A histidine sat in a loop of the target, with an arginine and an asparagine just before it and two valines just after. That short run of charged, polar and greasy side chains belonged to an SH3b domain-containing protein from Hyphomicrobiales, and the binder facing it was a 126-residue nanobody.

Target sequence: MTATRLGLLTAALATCLLSTPAFAQNRCAVTDPTGTPLNIRETPNGEIIGRVSNGAGIRVMNTSFDERGRPWALISPRGRNHVVGWVYREFVSCY

Starting nanobody: QVQLQESGGGLVQAGGSLRLSCAASGRTSSVTLYGWYRQAPGKEREFVATIFRSGSTNYADSVKGRFTISRDNAKNTVYLQMNSLKPEDTAVYYCAALSRPPDFILDGYSLPNLYWGQGTQVTVSS

Co-folded model of the target and the binder:
């Protein structure tokens, strides 16, 4: 009586290990087509307070619009949760 | 160059209110934004609210309509008014300040200009 191997090895477990969607918005990067650093602003399209390198990993914490209806993203460094300011949303790609 | 001291934390019943204070000192004229963050045990620190030098404010979705960030420039103090508190608001609350270096461009961010307070515990009982 040694043939009680039921082939129950795997089917239900594999799907439970998929990455949660909660981190999809946390996986973004600066994608400026010009390749130059992207300005960080105090308000949407406001005073420049810093810059972030093209290709830098970021999180998008919020979205808002400037007076011309253009979208801006409030960002933090990827892996950290502190806000640094607003960048133009069209130069941000999230994966 | 910037020192931050939080106060006003404590124990409060669900549905209650609490006001946190963050007194700033040092080179506060270079600060571009202040913020409140919170960290519950076993979780990463999360954004709660920011206020920029311009007066513009931003909130995490989980606190919109319940929390208000404000400041008193005469006292160099930033406040977080927390209303309609819930047990899930239980955390250590940290004040942070970000100073702008005028000519600073780094790969990534201006991390050397980030200042934190020591944190104040908020506990919301059900």
């Amino acid at each position: 009586m040694t043939a009680t191997r039921l082939g129950l090895l795997t089917a239900a477990l594999a799907t439970c290990l998929l990455s949660t969607p909660a981190f999809a918005q946390n996986r973004c990067a600066v994608t400026d087509p010009t390749g130059t650093p992207l300005n960080i602003r105090e308000t949407p399209n406001g005073e420049i307070i810093g810059r972030v390198s093209n290709g830098a990993g970021i999180r998008v914490m919020n979205t808002s619009f400037d007076e011309r209806g253009r979208p801006w993203a409030l960002i933090s460094p990827r892996g950290r949760n502190h806000v640094v300011g607003w960048v133009y949303r069209e130069f941000v790609s999230c994966y | 160059q910037v020192q931050l001291q939080e106060s006003g934390g404590g124990l409060v019943q669900a549905g209650g209110s609490l006001r946190l204070s963050c007194a700033a000192s040092g080179r506060t004229s270079s600060v571009t934004l202040y913020g409140w963050y919170r960290q519950a045990p076993g979780k990463e620190r999360e954004f709660v609210a920011t206020i920029f030098r311009s007066g513009s404010t931003n909130y995490a979705d989980s606190v919109k309509g319940r929390f208000t960030i404000s400041r008193d420039n005469a006292k160099n103090t930033v406040y977080l008014q927390m209303n309609s508190l819930k047990p899930e608001d239980t955390a250590v609350y940290y004040c942070a300040a970000l100073s702008r270096p005028p000519d600073f461009i780094l790969d990534g961010y201006s991390l050397p200009n980030l200042y934190w307070g020591q944190g104040t515990q908020v506990t919301v009982s059900s």

All structures and binding effects described here were computed, and none was measured in a lab. Numbering runs sequentially along each chain, with no antibody scheme, and residues are the binder's unless assigned to the target. Each trial was built on the best design so far, called the reference.

Trial 1 made L98I and R100F in CDR3. L98 had rested on target V84, while R100 had a salt bridge to target E47 and contacts with target I48 and I49. Relative to the starting design, the pair strengthened the predicted association and became the reference. I98 met target H82, and F100 covered target I49, G50 and V84, a nonpolar patch that plausibly suited a ring better than a charge.

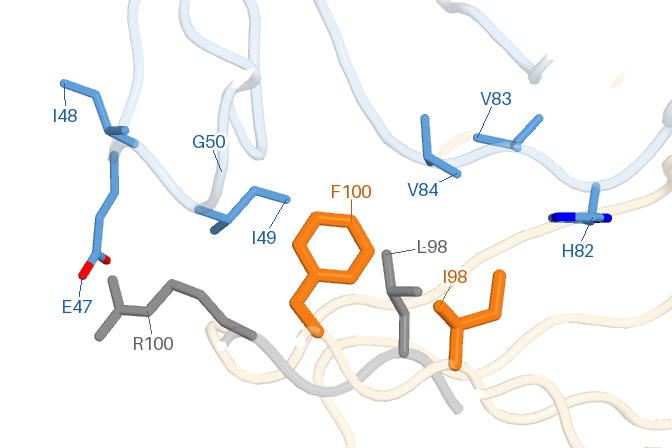
R100F and L98I near target I49, H82 and V84, with old side chains gray, new ones orange and target residues blue. In every panel, a dashed line is a polar contact in that particular model; a bond that most other predictions lack is treated as absent in the text.

Trial 2 combined V31T, at a CDR1 position with no lasting contact, and L111E, where a CDR3 leucine grazed target R80. Affinity was predicted to stay put, so neither was kept. E111 formed a salt bridge with that arginine, perhaps only repaying the cost of taking both charges out of water.

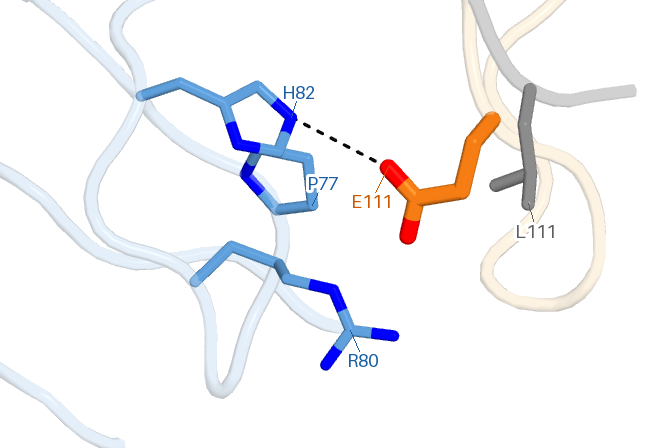
L111E beside target P77, R80 and H82.

Trial 3 tried S56Y in CDR2 and I105L in CDR3. S56 had brushed target E42 and T43, and I105 had lain along target R51, V52 and S53. The modelled binder ended up binding much like the reference, which stood. Y56 reached target T43 and P44, and L105 added target P37, but the extra contact brought no clear benefit.

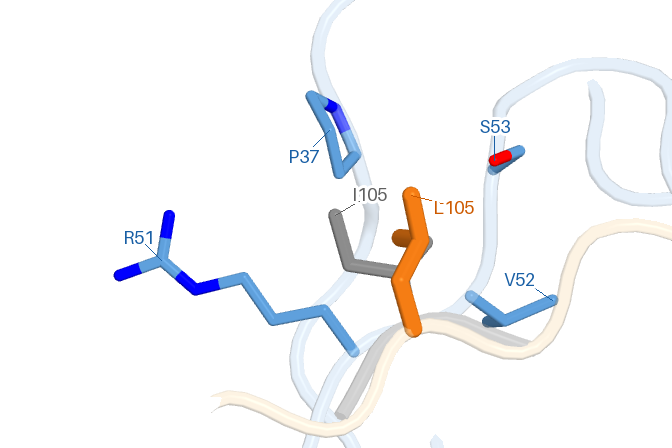
I105L with target P37, R51, V52 and S53.

Trial 4 introduced F52Y, D103L and D107E. In CDR2, F52 had leaned on target E42 and I49, while the two CDR3 aspartates skimmed target R51 and S53, respectively. This variant was predicted to bind about as tightly as the reference and was set aside. Y52 kept the ring's contacts and added a hydrogen bond to the backbone of target V84. The other two positions stayed peripheral.

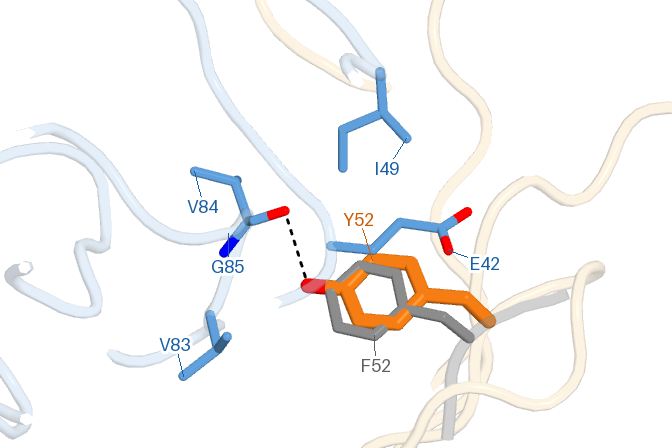
F52Y among target E42, I49 and V84.

Trial 5 paired F100M with F104Y. F100 had covered target I49, G50 and V84, and F104 had shared a backbone hydrogen bond with target R51. Computed binding paralleled the reference, which remained. M100 still touched target I49 and V84, suggesting that another large hydrophobe could serve, and Y104 preserved the backbone bond.

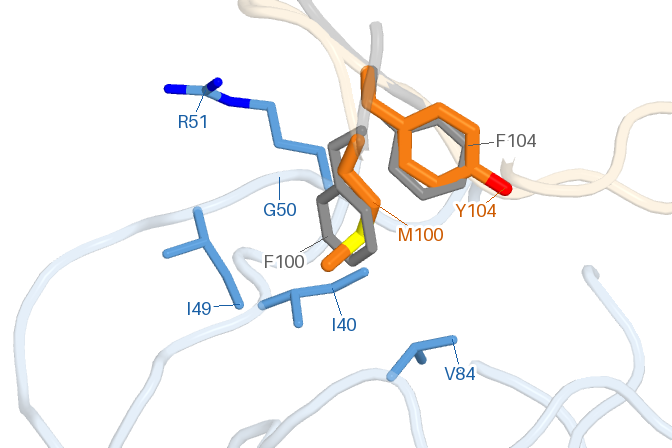
F100M and F104Y near target I49, R51 and V84.

Trial 6 made F100R, I105Y and D107H, changing the ring over target I49 and V84, the isoleucine along target R51 to S53, and the aspartate near target S53. The modelled binder gripped worse, and the set was dropped. R100 only grazed target I49, Y105 had no stable contact, and H107 remained marginal. Lost nonpolar packing was the likely cost.

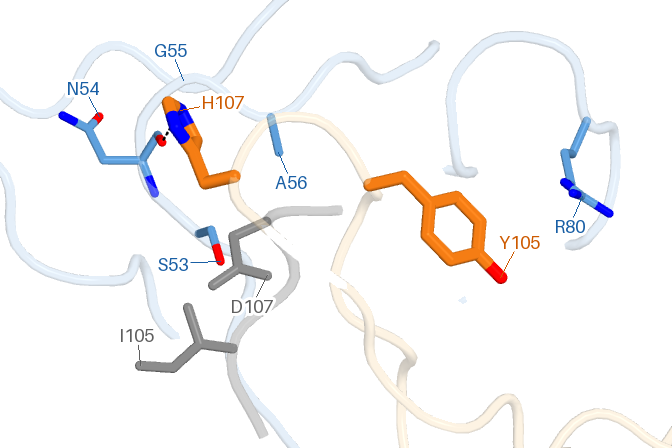
I105Y and D107H near target S53, A56 and R80, with the old binder laid onto the new pose.

Trial 7 brought S54G in CDR2 and L114E in CDR3. S54 had hydrogen-bonded to target E42, and L114 had rested against target H82. Together they strengthened the predicted association and were carried forward. G54 bonded to target E42 through its backbone, while E114 added a salt bridge to target R80 and a hydrogen bond to target H82. Either mutation could have supplied the gain.

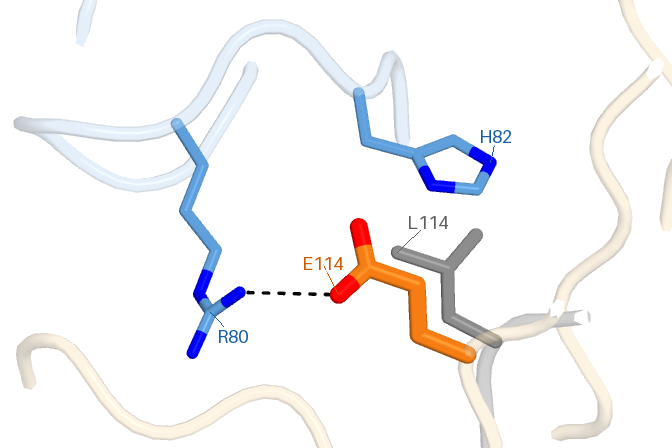
L114E beside target R80 and H82.

Trial 8 changed all three CDRs with L33N, N58A and P101S. L33 had brushed target V83 and V84, N58 had touched target L74 and hydrogen-bonded to target W86, and P101 had lacked a steady partner. Predicted affinity increased, making this the reference. N33 bonded to the backbone of target V83, A58 kept target L74, and S101 grazed target I49. Nearby, Y59 and D61 gained hydrogen bonds to target N62, so a small resettling may have helped.

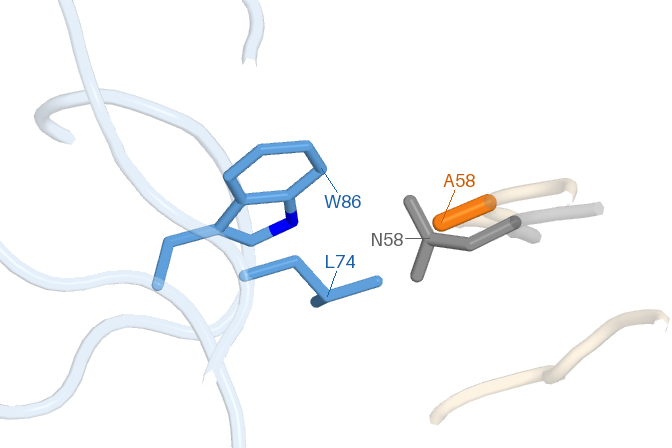
N58A with target L74 and W86.

Trial 9 tested G54Y and L106N. G54 had bonded to target E42, while L106 had paired its backbone with target R51 and S53 and set its side chain against target V52 and P77. The result was a weaker predicted binder and was discarded. Y54 kept its bond, but N106 lost steady contact and F104 lost its backbone bond too. A greasy side chain at 106 probably held this stretch against the target strand.

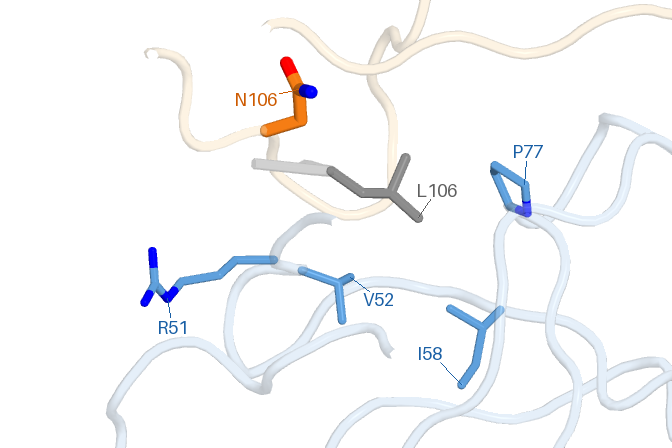
L106N near target R51, V52, I58 and P77.

Trial 10 made L111D and E114Y. L111 had touched target P77, and E114 had engaged target R80 and H82. The variant was expected to bind about as tightly as the reference and was not adopted. D111 took over the salt bridge while Y114 stayed against the histidine, possibly an even trade.

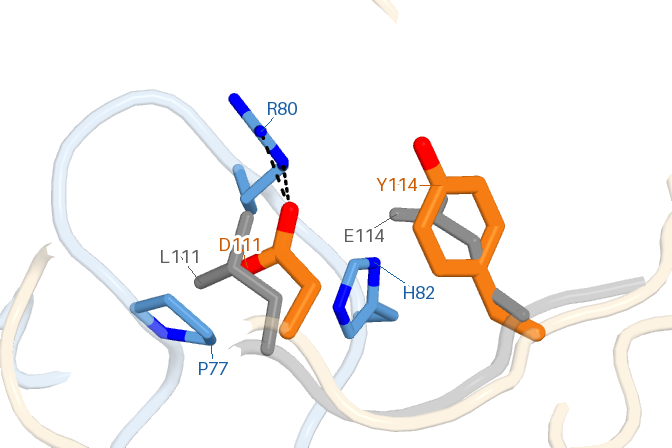
E114Y and L111D with target P77, R80 and H82.

Trial 11 combined F100Y, at the ring on target I49 and V84, with D107N, at a glancing contact with target S53. Modelled binding matched the reference, which stayed in place. Y100 retained the packing and bonded to the backbone of target V84, an addition that apparently mattered little.

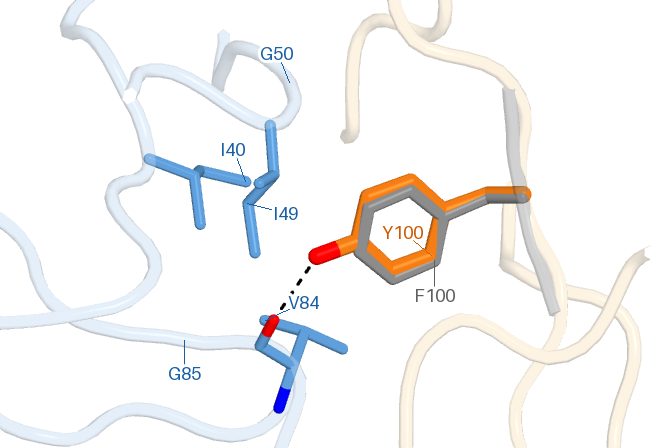
F100Y among target I49, G50 and V84.

Trial 12 introduced F52R and D107Y. F52 had nestled against target E42, I49 and G85, and D107 had skimmed target S53. The predicted grip was far worse, and both were rejected. R52 formed a salt bridge with target E42 and Y107 lay on target S53, but N33 and G54 lost their hydrogen bonds. A flexible, charged chain may have been a poor substitute for the ring that supported this region.

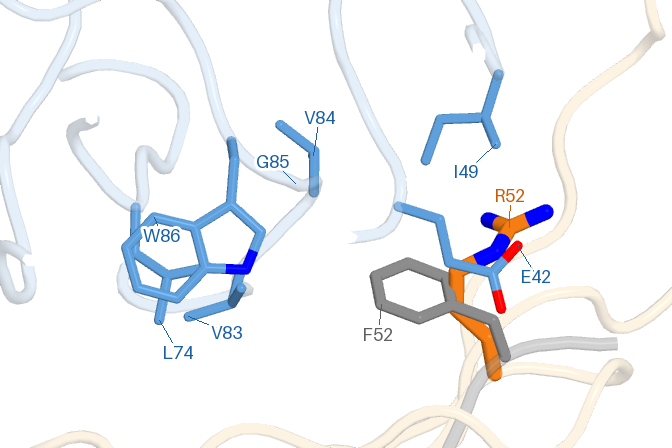
F52R with target E42, I49 and G85.

Trial 13 replaced the same ring through F52H and added P112Q, at a CDR3 proline lightly touching target P77, H82 and V84. The pair greatly weakened the computed association and was dropped. H52 hydrogen-bonded to target E42, but Q112 had no lasting contact, and the N33 and G54 bonds vanished again. The more polar ring, a loosened CDR3 or both could have been responsible.

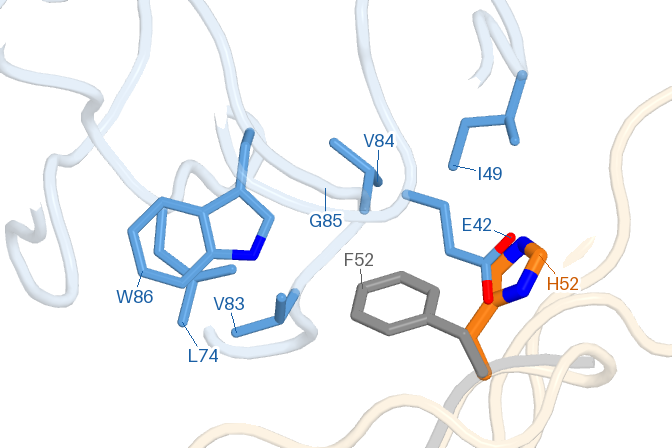
F52H near target E42, I49 and G85.

Trial 14 tried F52T and L106I, altering the ring on target E42, I49 and G85 and the leucine on target V52 and P77. Predicted affinity decreased, so the reference held. I106 kept its backbone bonds and sat against target I40, V52 and V84, whereas T52 reached only target E42. The smaller side chain at 52 seemed the likelier cause.

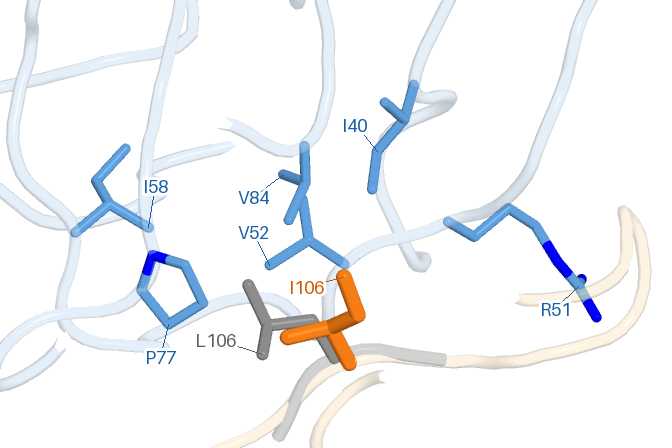
L106I among target I40, V52, P77 and V84.

Trial 15 paired F52Y, again at the ring beside target E42 and I49, with P112N, at the proline grazing target P77, H82 and V84. The design ended up a far weaker binder in the prediction and was discarded. Y52 kept its packing and bonded to the backbone of target G85, while N112 made no steady contact. These contacts hardly explained so large a drop. Since tyrosine was tolerated in trial 4, albeit on an earlier reference, the proline may have mattered for loop shape.

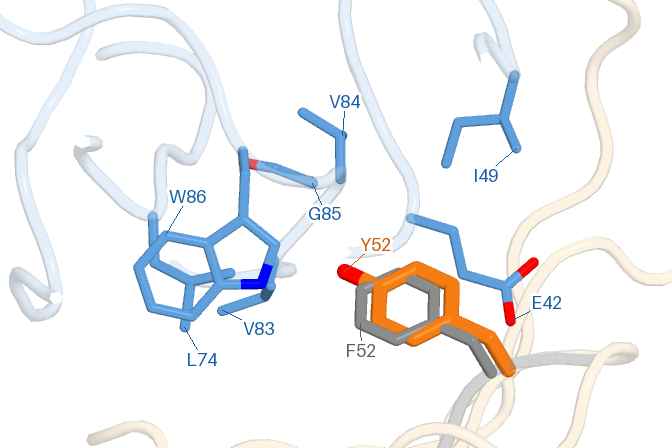
F52Y beside target E42, I49 and G85.

Trial 16 made F100Y and F104Y, where F100 had covered target I49 and V84 and the F104 backbone had bonded to target R51. The variant was computed to bind about as tightly as the reference, which was retained. Those contacts survived, and the extra bond from Y100 to target V84 again brought no evident gain.

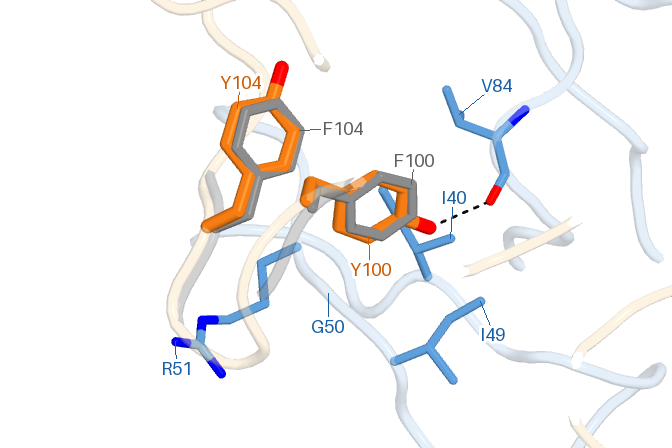
F100Y and F104Y with target I49, R51 and V84.

Trial 17 combined F52P and L106F. F52 had contacted target E42, I49 and G85, and L106 had leaned on target V52 and P77. Predicted binding fell far short of the reference, and neither was kept. F106 preserved its backbone pairing and added target I58, but P52 touched only target E42. Losing the aromatic ring, perhaps along with backbone strain from proline, was the more plausible explanation.

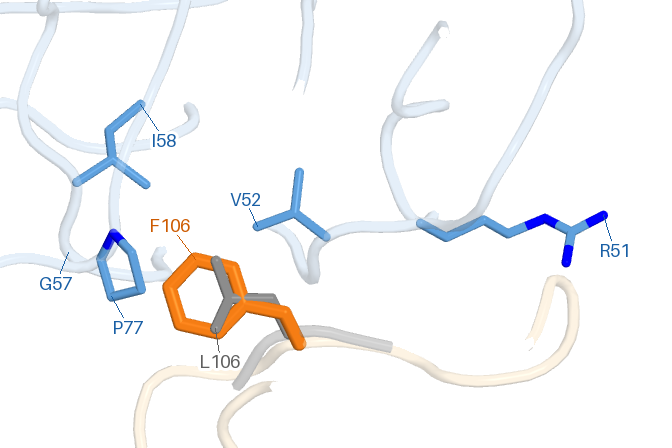
L106F near target V52, I58 and P77.

Trial 18 restored two starting residues with I98L and E114L. I98 and E114 had both touched target H82, and E114 had also paired with target R80. The modelled binder gripped about the same, leaving the reference unchanged. Both leucines met the histidine, and the salt bridge disappeared. This hinted that R100F and S54G had mattered more in their respective trials, though neither was tested alone.

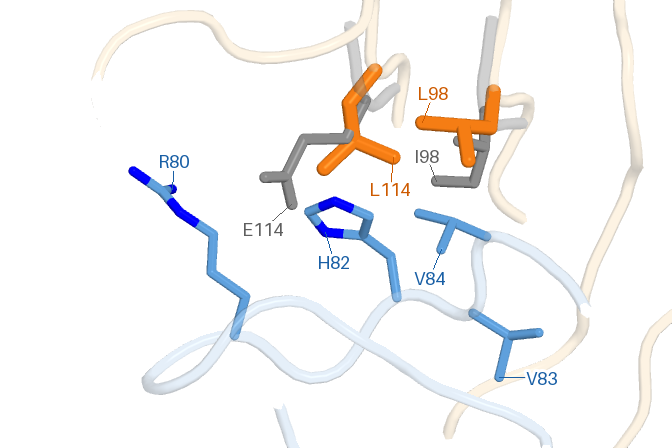
I98L and E114L beside target R80, H82 and V84.

The best design was the one from trial 8, predicted to bind far better than the start, with a confidently modelled interface. It carried L33N, S54G, N58A, L98I, R100F, P101S and L114E.

Final nanobody: QVQLQESGGGLVQAGGSLRLSCAASGRTSSVTNYGWYRQAPGKEREFVATIFRGGSTAYADSVKGRFTISRDNAKNTVYLQMNSLKPEDTAVYYCAAISFSPDFILDGYSLPNEYWGQGTQVTVSS

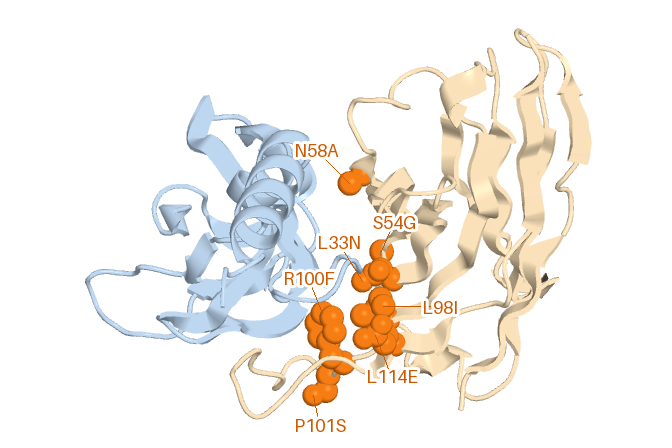
The whole final complex, with the target pale blue, the binder pale orange and side chains that differ from the start as orange spheres.

Against this target, the predictions favored nonpolar packing combined with backbone hydrogen bonds. Position 52 did best with phenylalanine, or possibly tyrosine, against target E42, I49 and G85. Position 100 suited phenylalanine, tyrosine or methionine over target I49 and V84. Isoleucine or leucine at 105 and leucine at 106 accompanied the backbone pairing of CDR3 with target R51 and S53. Framework Y37 and F47 supported the interface around target V83, and the favored design also held N33, G54, A58 and P112, although their separate contributions were not established.

The predictions argued against arginine at 100, a polar residue at 106, a small or charged residue or histidine at 52, and replacing P112, with the caveat that each came alongside other mutations. Positions 98, 111 and 114, near target R80 and H82, were more forgiving. Extra salt bridges and hydroxyl groups generally added little predicted affinity, so the preferred designs kept their hydrophobic contacts and backbone pairing intact.